The target is a cupin 2 conserved barrel domain-containing protein from Pseudomonadota, or one domain of it: MSAAPGPHRFDDVRVILAPNGTATTKAITPNFYAELDGEFNNFEGHILVMAHSFSEDWGMWEMHPMGDEIVVLQEGDVDFVLWRDGAEAVLNIQEPGSYVVVPQGVWHTARPHKKTSMIFFTPGQGTRNEATPG

The starting binder is a nanobody: QVQLQESGGGLVQAGGSLRLSCAASGSNPRLYYAGWYRQAPGKQRELVAVILKDETDYADSVKGRFTISRDNAKNTVYLQMDSLRPEDTAVYYCNAGFYTSPLAEYWGQGTQVTVSS

Predicted starting complex, target first:
Amino acid sequence: MSAAPGPHRFDDVRVILAPNGTATTKAITPNFYAELDGEFNNFEGHILVMAHSFSEDWGMWEMHPMGDEIVVLQEGDVDFVLWRDGAEAVLNIQEPGSYVVVPQGVWHTARPHKKTSMIFFTPGQGTRNEATPG
Amino acid sequence: QVQLQESGGGLVQAGGSLRLSCAASGSNPRLYYAGWYRQAPGKQRELVAVILKDETDYADSVKGRFTISRDNAKNTVYLQMDSLRPEDTAVYYCNAGFYTSPLAEYWGQGTQVTVSS
């Protein structure tokens, strides 16, 4: 049974969207990631909605093979970097509310110029991280 | 290629202690969450301890005896195991996710812990 509609804060509670559009709120606990696959069908077709703040380069590249990701700037100044056609495509994002659609299969990373907070809509099934884009 | 490597296993007498380590190799990833699991022969793998940021949780069977911790500078997770019992004998596996992509889950190859009576 989902918790009340809110209001909620992403610092405390994240959202999982099912393939049919149903939203489930899930509190952030130490067991959060241990529980995801069992509770959400190995995350098949699901989207994790979360907020994340960072002040340092990610240092890793990320790729989502099973859907497009949407990344929305809440505050900060960041170079969001896509790997396309064997080269870096740098997208500087500074205006709150600006967003990027990361196509399925596209390696990406982030390099902030200051503390940056973003909201991620992530198709998590099969997500990979690597030191180099691939 | 990120890989997790466990170390610190071995043979110890009941009542003894061991400290397991789990280190991320490869690039310089920042760990977001980590956990320790164990599997005894013929049994299902079971969760032992988890850590996310500074919050922890433990299986009832180890609460008060085992402590999970992390060293962010070394990108390493530890399991301190005190007051060991023969039933703690198992292969211990670490798992972890990284700061930028916590949905990408990684596992170590395991380290054997054997507790003799």

Residues are numbered sequentially along each chain, not by an antibody scheme. Every structure and outcome here is a computed prediction, untested in the lab.

The site spans strands, loops and a helix. The nanobody's CDR3 reaches target H52 and E62 on the strands, CDR2 sits against target P30 and N31, and all three CDRs meet the helix at target Y33. This design is the first reference, and any variant that ranks higher replaces it.

## Positions 33, 57, 99 and 104

Binder Y33, D57, Y99 and A104 touch target Y33, N31, H52 and T127, respectively. What does Y33->N + D57->Y + Y99->A + A104->T do?

Predicted binding is sharply reduced, with no reliable pose. Losing two aromatic contacts may matter, but no single mutation can be blamed.

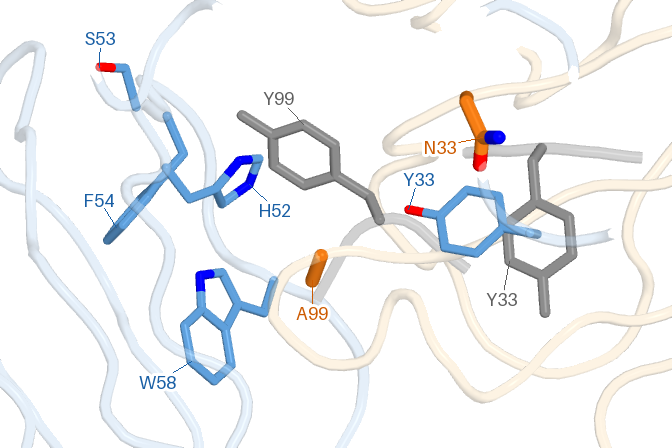
Y99->A and Y33->N near target Y33 and H52, with old side chains gray, new ones orange and target residues blue. Only one of the repeated predictions is pictured each time, with dashes for its possible hydrogen bonds; the description keeps to bonds found in a majority of the models.

## Positions 57, 99 and 104

What about D57->E + Y99->L + A104->Q, at the same contacts with target N31, H52 and T127?

This also ranks far lower and cannot be placed confidently. Keeping binder Y33 is not enough.

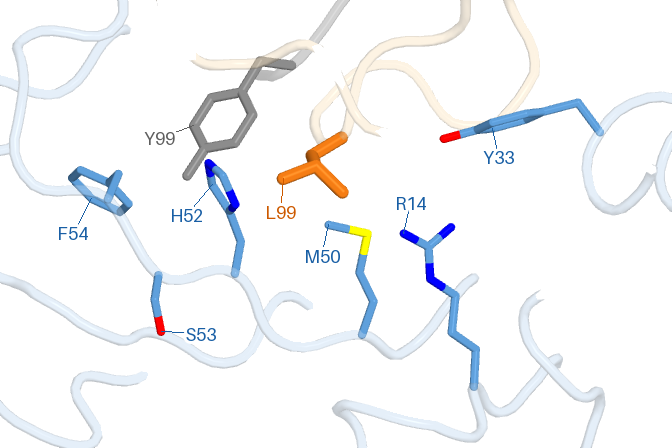
Y99->L near target H52 and S53.

## Positions 99 to 101

Binder Y99 lies against target H52, T100 against W58 and S101 against E62. How does Y99->S + T100->F + S101->T fare?

Predicted binding is improved, and this becomes the reference. F100 nestles among target M50, H52, W58 and F120, its backbone hydrogen-bonding to target Y33. S99 and T101 both hydrogen-bond to target E62. A better-filled hydrophobic pocket, with hydroxyls beside the acid, plausibly explains the gain.

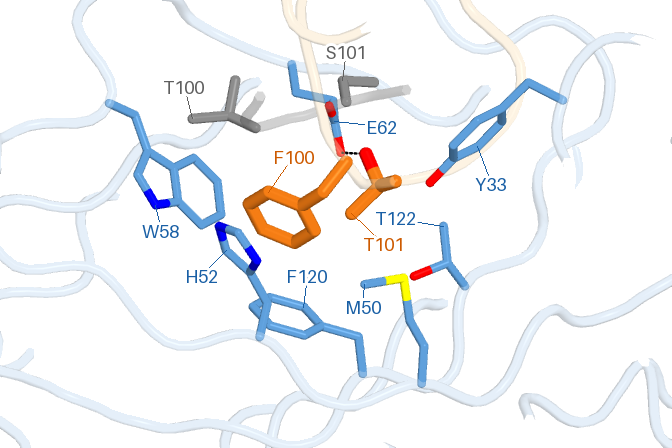
S101->T and T100->F among target M50, H52, E62 and F120.

## Positions 50, 57, 100 and 101

Binder V50 and D57 meet target P30 and N31, while F100 fills the pocket and T101 bonds to target E62. What follows from V50->I + D57->N + F100->Q + T101->G?

The modelled interaction gets much weaker, leaving the pose uncertain. A polar amide in the pocket and a missing hydroxyl are possible causes.

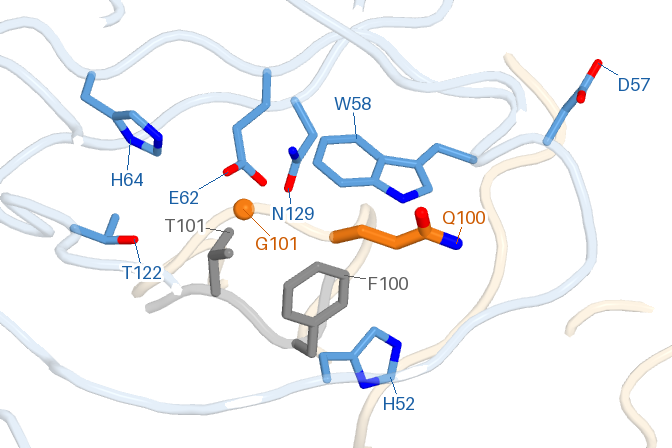
F100->Q and T101->G, overlaid on the reference pose, near target H52 and E62.

## Positions 33 and 55

Binder Y33 rests on target Y33, and E55 on target P30. Where does Y33->N + E55->Y rank?

Far lower, without a dependable pose. Breaking the tyrosine pair may be costly, though added bulk at 55 could contribute.

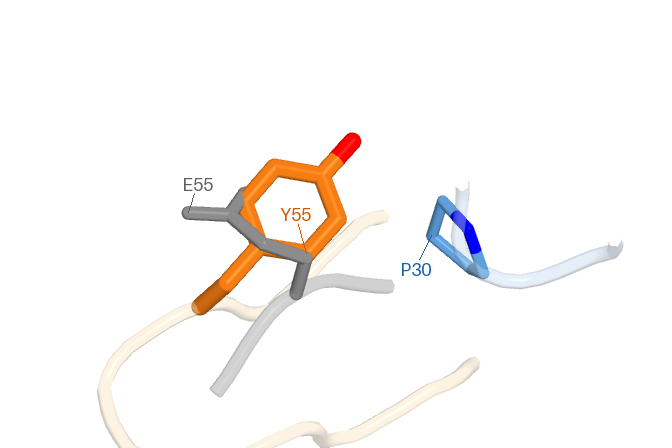
E55->Y beside target P30.

## Positions 27, 33, 56 and 102

Around the tyrosine pair, binder S27 and T56 graze target A131 and P30, and P102 sits against target F43, L48 and G124. What does S27->N + Y33->E + T56->I + P102->F bring?

It is expected to hurt badly. No trustworthy pose emerges, so contacts cannot say why.

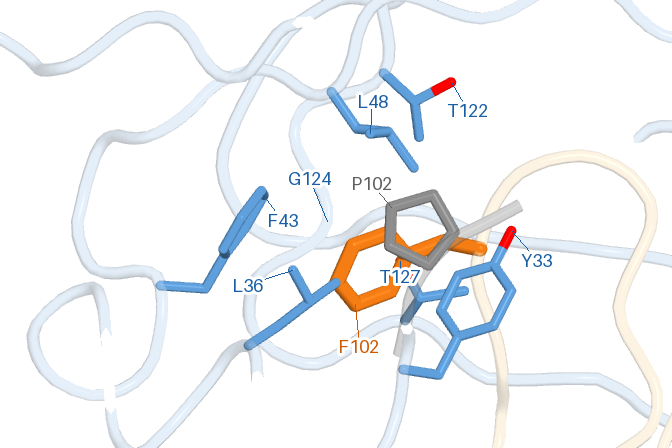
P102->F near target F43, L48 and G124.

## Positions 57, 100 and 101

What happens with D57->S + F100->T + T101->G, which face target N31, the pocket and target E62?

Predicted binding is greatly reduced. S57 keeps its contacts, but T100 loses target M50, F120 and the backbone bond to Y33, and G101 holds target E62 only through its backbone. The damage probably lies in CDR3.

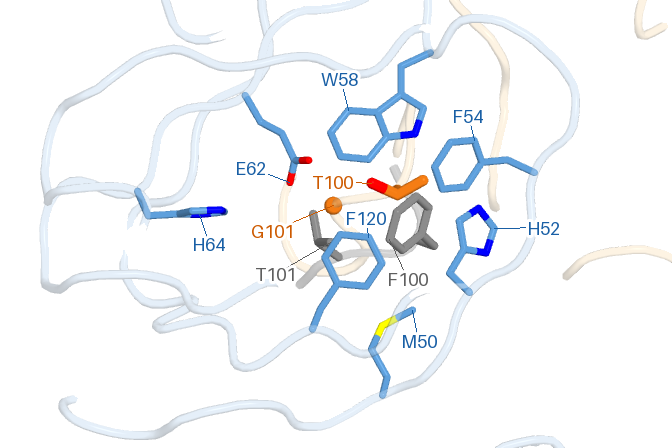
F100->T and T101->G near target M50, H52 and E62.

## Positions 33, 100 and 106

Binder Y106 hydrogen-bonds to the backbone of target N129. How does changing it alongside the tyrosine pair and pocket, with Y33->W + F100->I + Y106->L, turn out?

The modelled interaction gets weaker. W33 still touches target Y33, but I100 retains only target H52 and F120, and L106 makes no lasting contact. Either loss could be responsible.

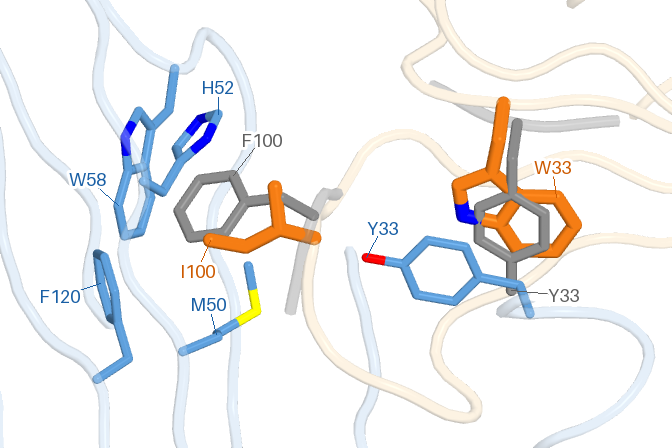
F100->I and Y33->W near target Y33, H52 and F120.

## Positions 29 and 52

Binder P29 touches target M60, and L52 touches target P30 and Y33. What comes of P29->A + L52->F?

It ranks higher and becomes the reference. F52 adds target I28 and F32, A29 adds target G59, and binder S27 now hydrogen-bonds to G59's backbone. The ring may cover more nonpolar surface, while removing proline may let CDR1 settle closer.

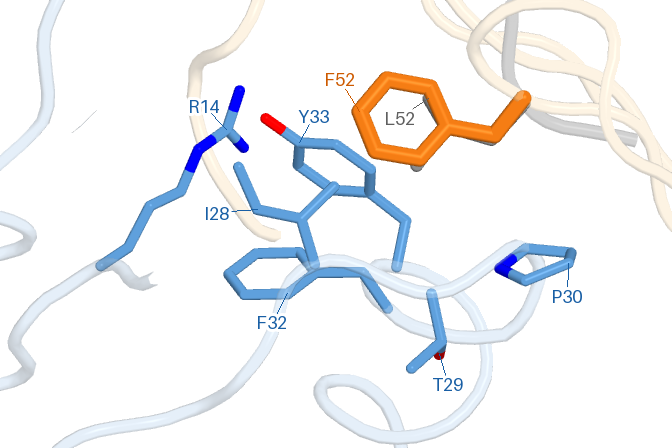
L52->F near target I28, P30, F32 and Y33.

## Positions 33 and 100

Binder Y33 still meets target Y33, and F100 now contacts target M50, H52, F120 and T122. What is the effect of Y33->R + F100->V?

Predicted binding is reduced. R33 stays against the target tyrosine, perhaps matching it less well than a ring does. The smaller V100 keeps target M50, H52 and its backbone bond, but loses F120 and T122.

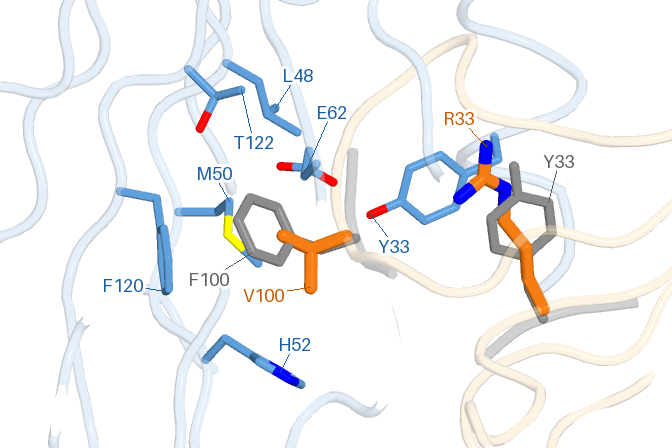
F100->V and Y33->R near target Y33, M50 and H52.

## Positions 30, 33 and 100

Binder R30 forms a salt bridge with target E56. What if it joins the previous pair, in R30->K + Y33->R + F100->V?

This ranks far below the reference. K30 only brushes target E56. Since that mutation alone separates the two variants, the lost salt bridge likely explains the steeper drop.

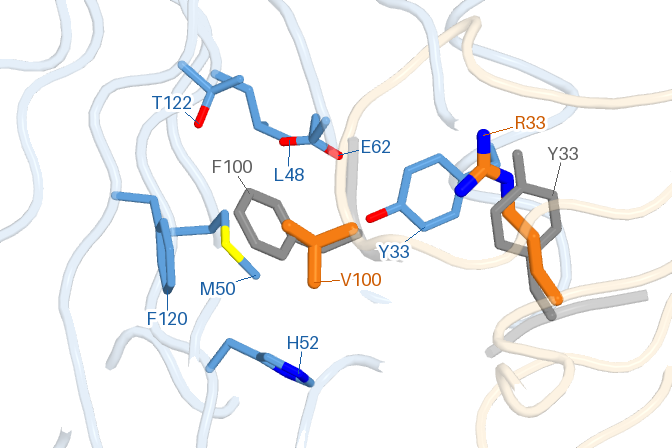
F100->V and Y33->R with target Y33, H52 and F120.

## Positions 33 and 102

How about Y33->R + P102->T, changing the tyrosine pair and the proline against target F43, L48 and G124?

The modelled interaction gets far weaker. R33 keeps its contact, but T102 trades all three partners for target T127, and binder Y32 loses its hydrogen bond to target R14. Proline's rigid, nonpolar ring may both shape the loop and suit this patch.

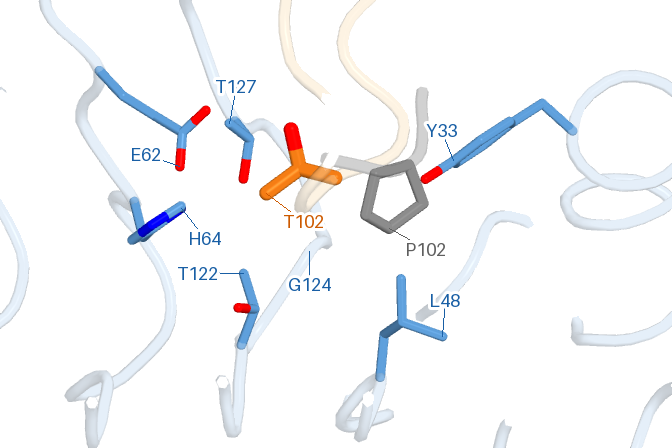
P102->T near target L48, G124 and T127.

## Positions 100 and 102

And F100->V + P102->T, which changes the pocket residue along with that proline?

Predicted binding is reduced. V100 again reaches less of the pocket, and T102 again shifts to target T127. The milder drop suggests that, alongside T102, valine at 100 costs less than arginine at 33.

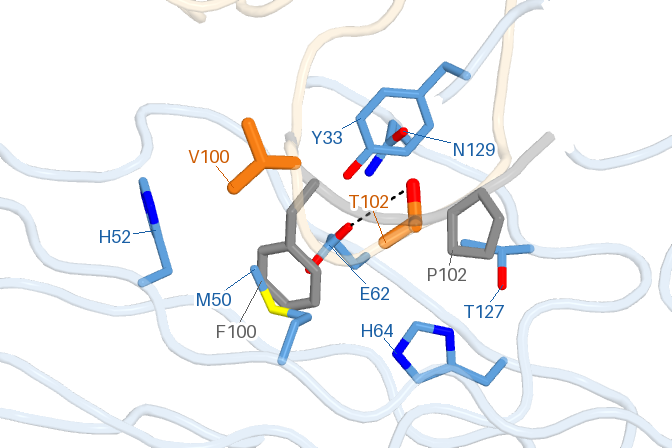
F100->V and P102->T near target M50, H52 and T127.

## Positions 31, 50, 52 and 100

Binder L31 has no stable contact, V50 touches target P30 and N31, F52 covers the patch around target I28, and F100 occupies the pocket. What does L31->I + V50->T + F52->L + F100->V do?

Predicted binding is improved, and all four mutations enter the reference. T50 hydrogen-bonds to target N31 and the backbone of P30, and binder Y106 gains a bond to target E130. I31 still lacks steady contact, while L52 and V100 touch less than their predecessors. Threonine, valine-sized but with a hydroxyl, is the likeliest contributor, though no variant isolates it.

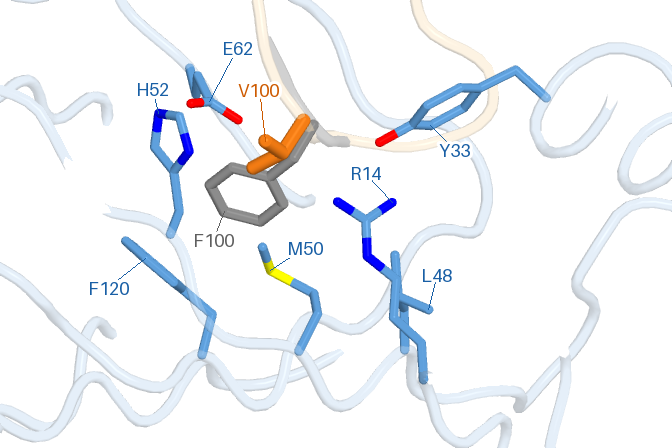
F100->V near target M50, H52 and F120.

## Positions 56 and 103

Binder T56 skims target P30, and L103 leans on target D37 and F43. How does T56->S + L103->T compare?

It is expected to hurt. S56 changes little, while T103 swaps its packing for hydrogen bonds to the backbone of target G124 and T127. These apparently fail to repay the lost nonpolar contact and binder Y106's lost bond to target E130.

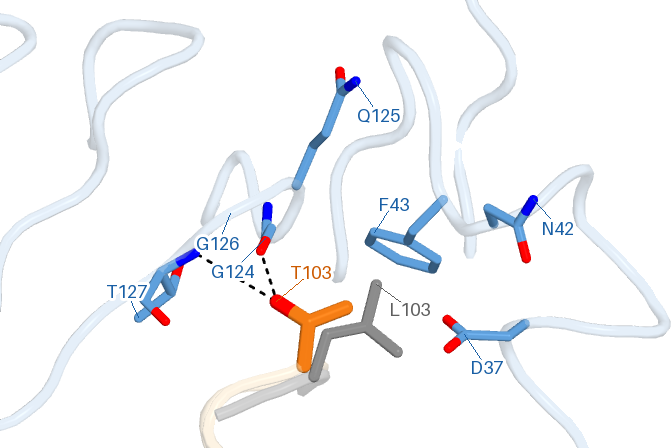
L103->T near target D37, F43, G124 and T127.

## Positions 33, 57, 98 and 105

Binder Y33, D57 and F98 touch target Y33, N31 and M60, and E105 sits near the like-charged target D37. Where does Y33->A + D57->R + F98->T + E105->G land?

It ranks far lower, with no convincing pose. Any relief from charge repulsion seems outweighed by the other changes, including two lost rings.

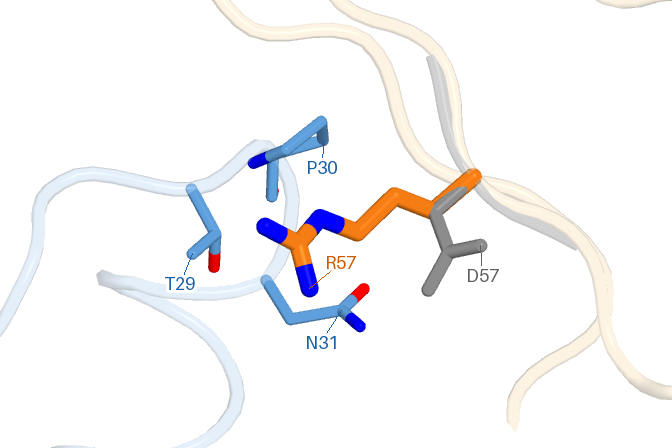
D57->R, overlaid on the reference pose, near target P30 and N31.

## What this target wants

The best design ranks far above the start and carries P29->A + L31->I + V50->T + Y99->S + T100->V + S101->T. Its sequence is: QVQLQESGGGLVQAGGSLRLSCAASGSNARIYYAGWYRQAPGKQRELVATILKDETDYADSVKGRFTISRDNAKNTVYLQMDSLRPEDTAVYYCNAGFSVTPLAEYWGQGTQVTVSS

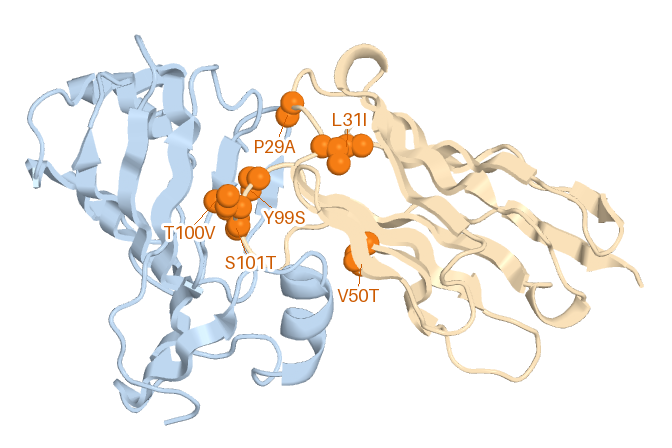
The final complex, with the target pale blue, the binder pale orange and side chains that differ from the start as orange spheres.

In this confidently modelled interface, the predictions favor a largely nonpolar CDR3 tip: phenylalanine or valine at 100 against target M50 and H52, with P102 and L103 around target F43. They favor hydroxyls at binder 101 for target E62, at 50 for target P30 and N31, and on Y106 for target N129 and E130. In CDR1, they favor Y33 against the target's own Y33, arginine over lysine at 30, and possibly alanine at 29.

They disfavor polar residues at binder 100, 102 and 103, glycine at 101, and replacing binder Y33. Those mutations always come with others, so each warning reflects a pattern across combined changes and not an isolated effect.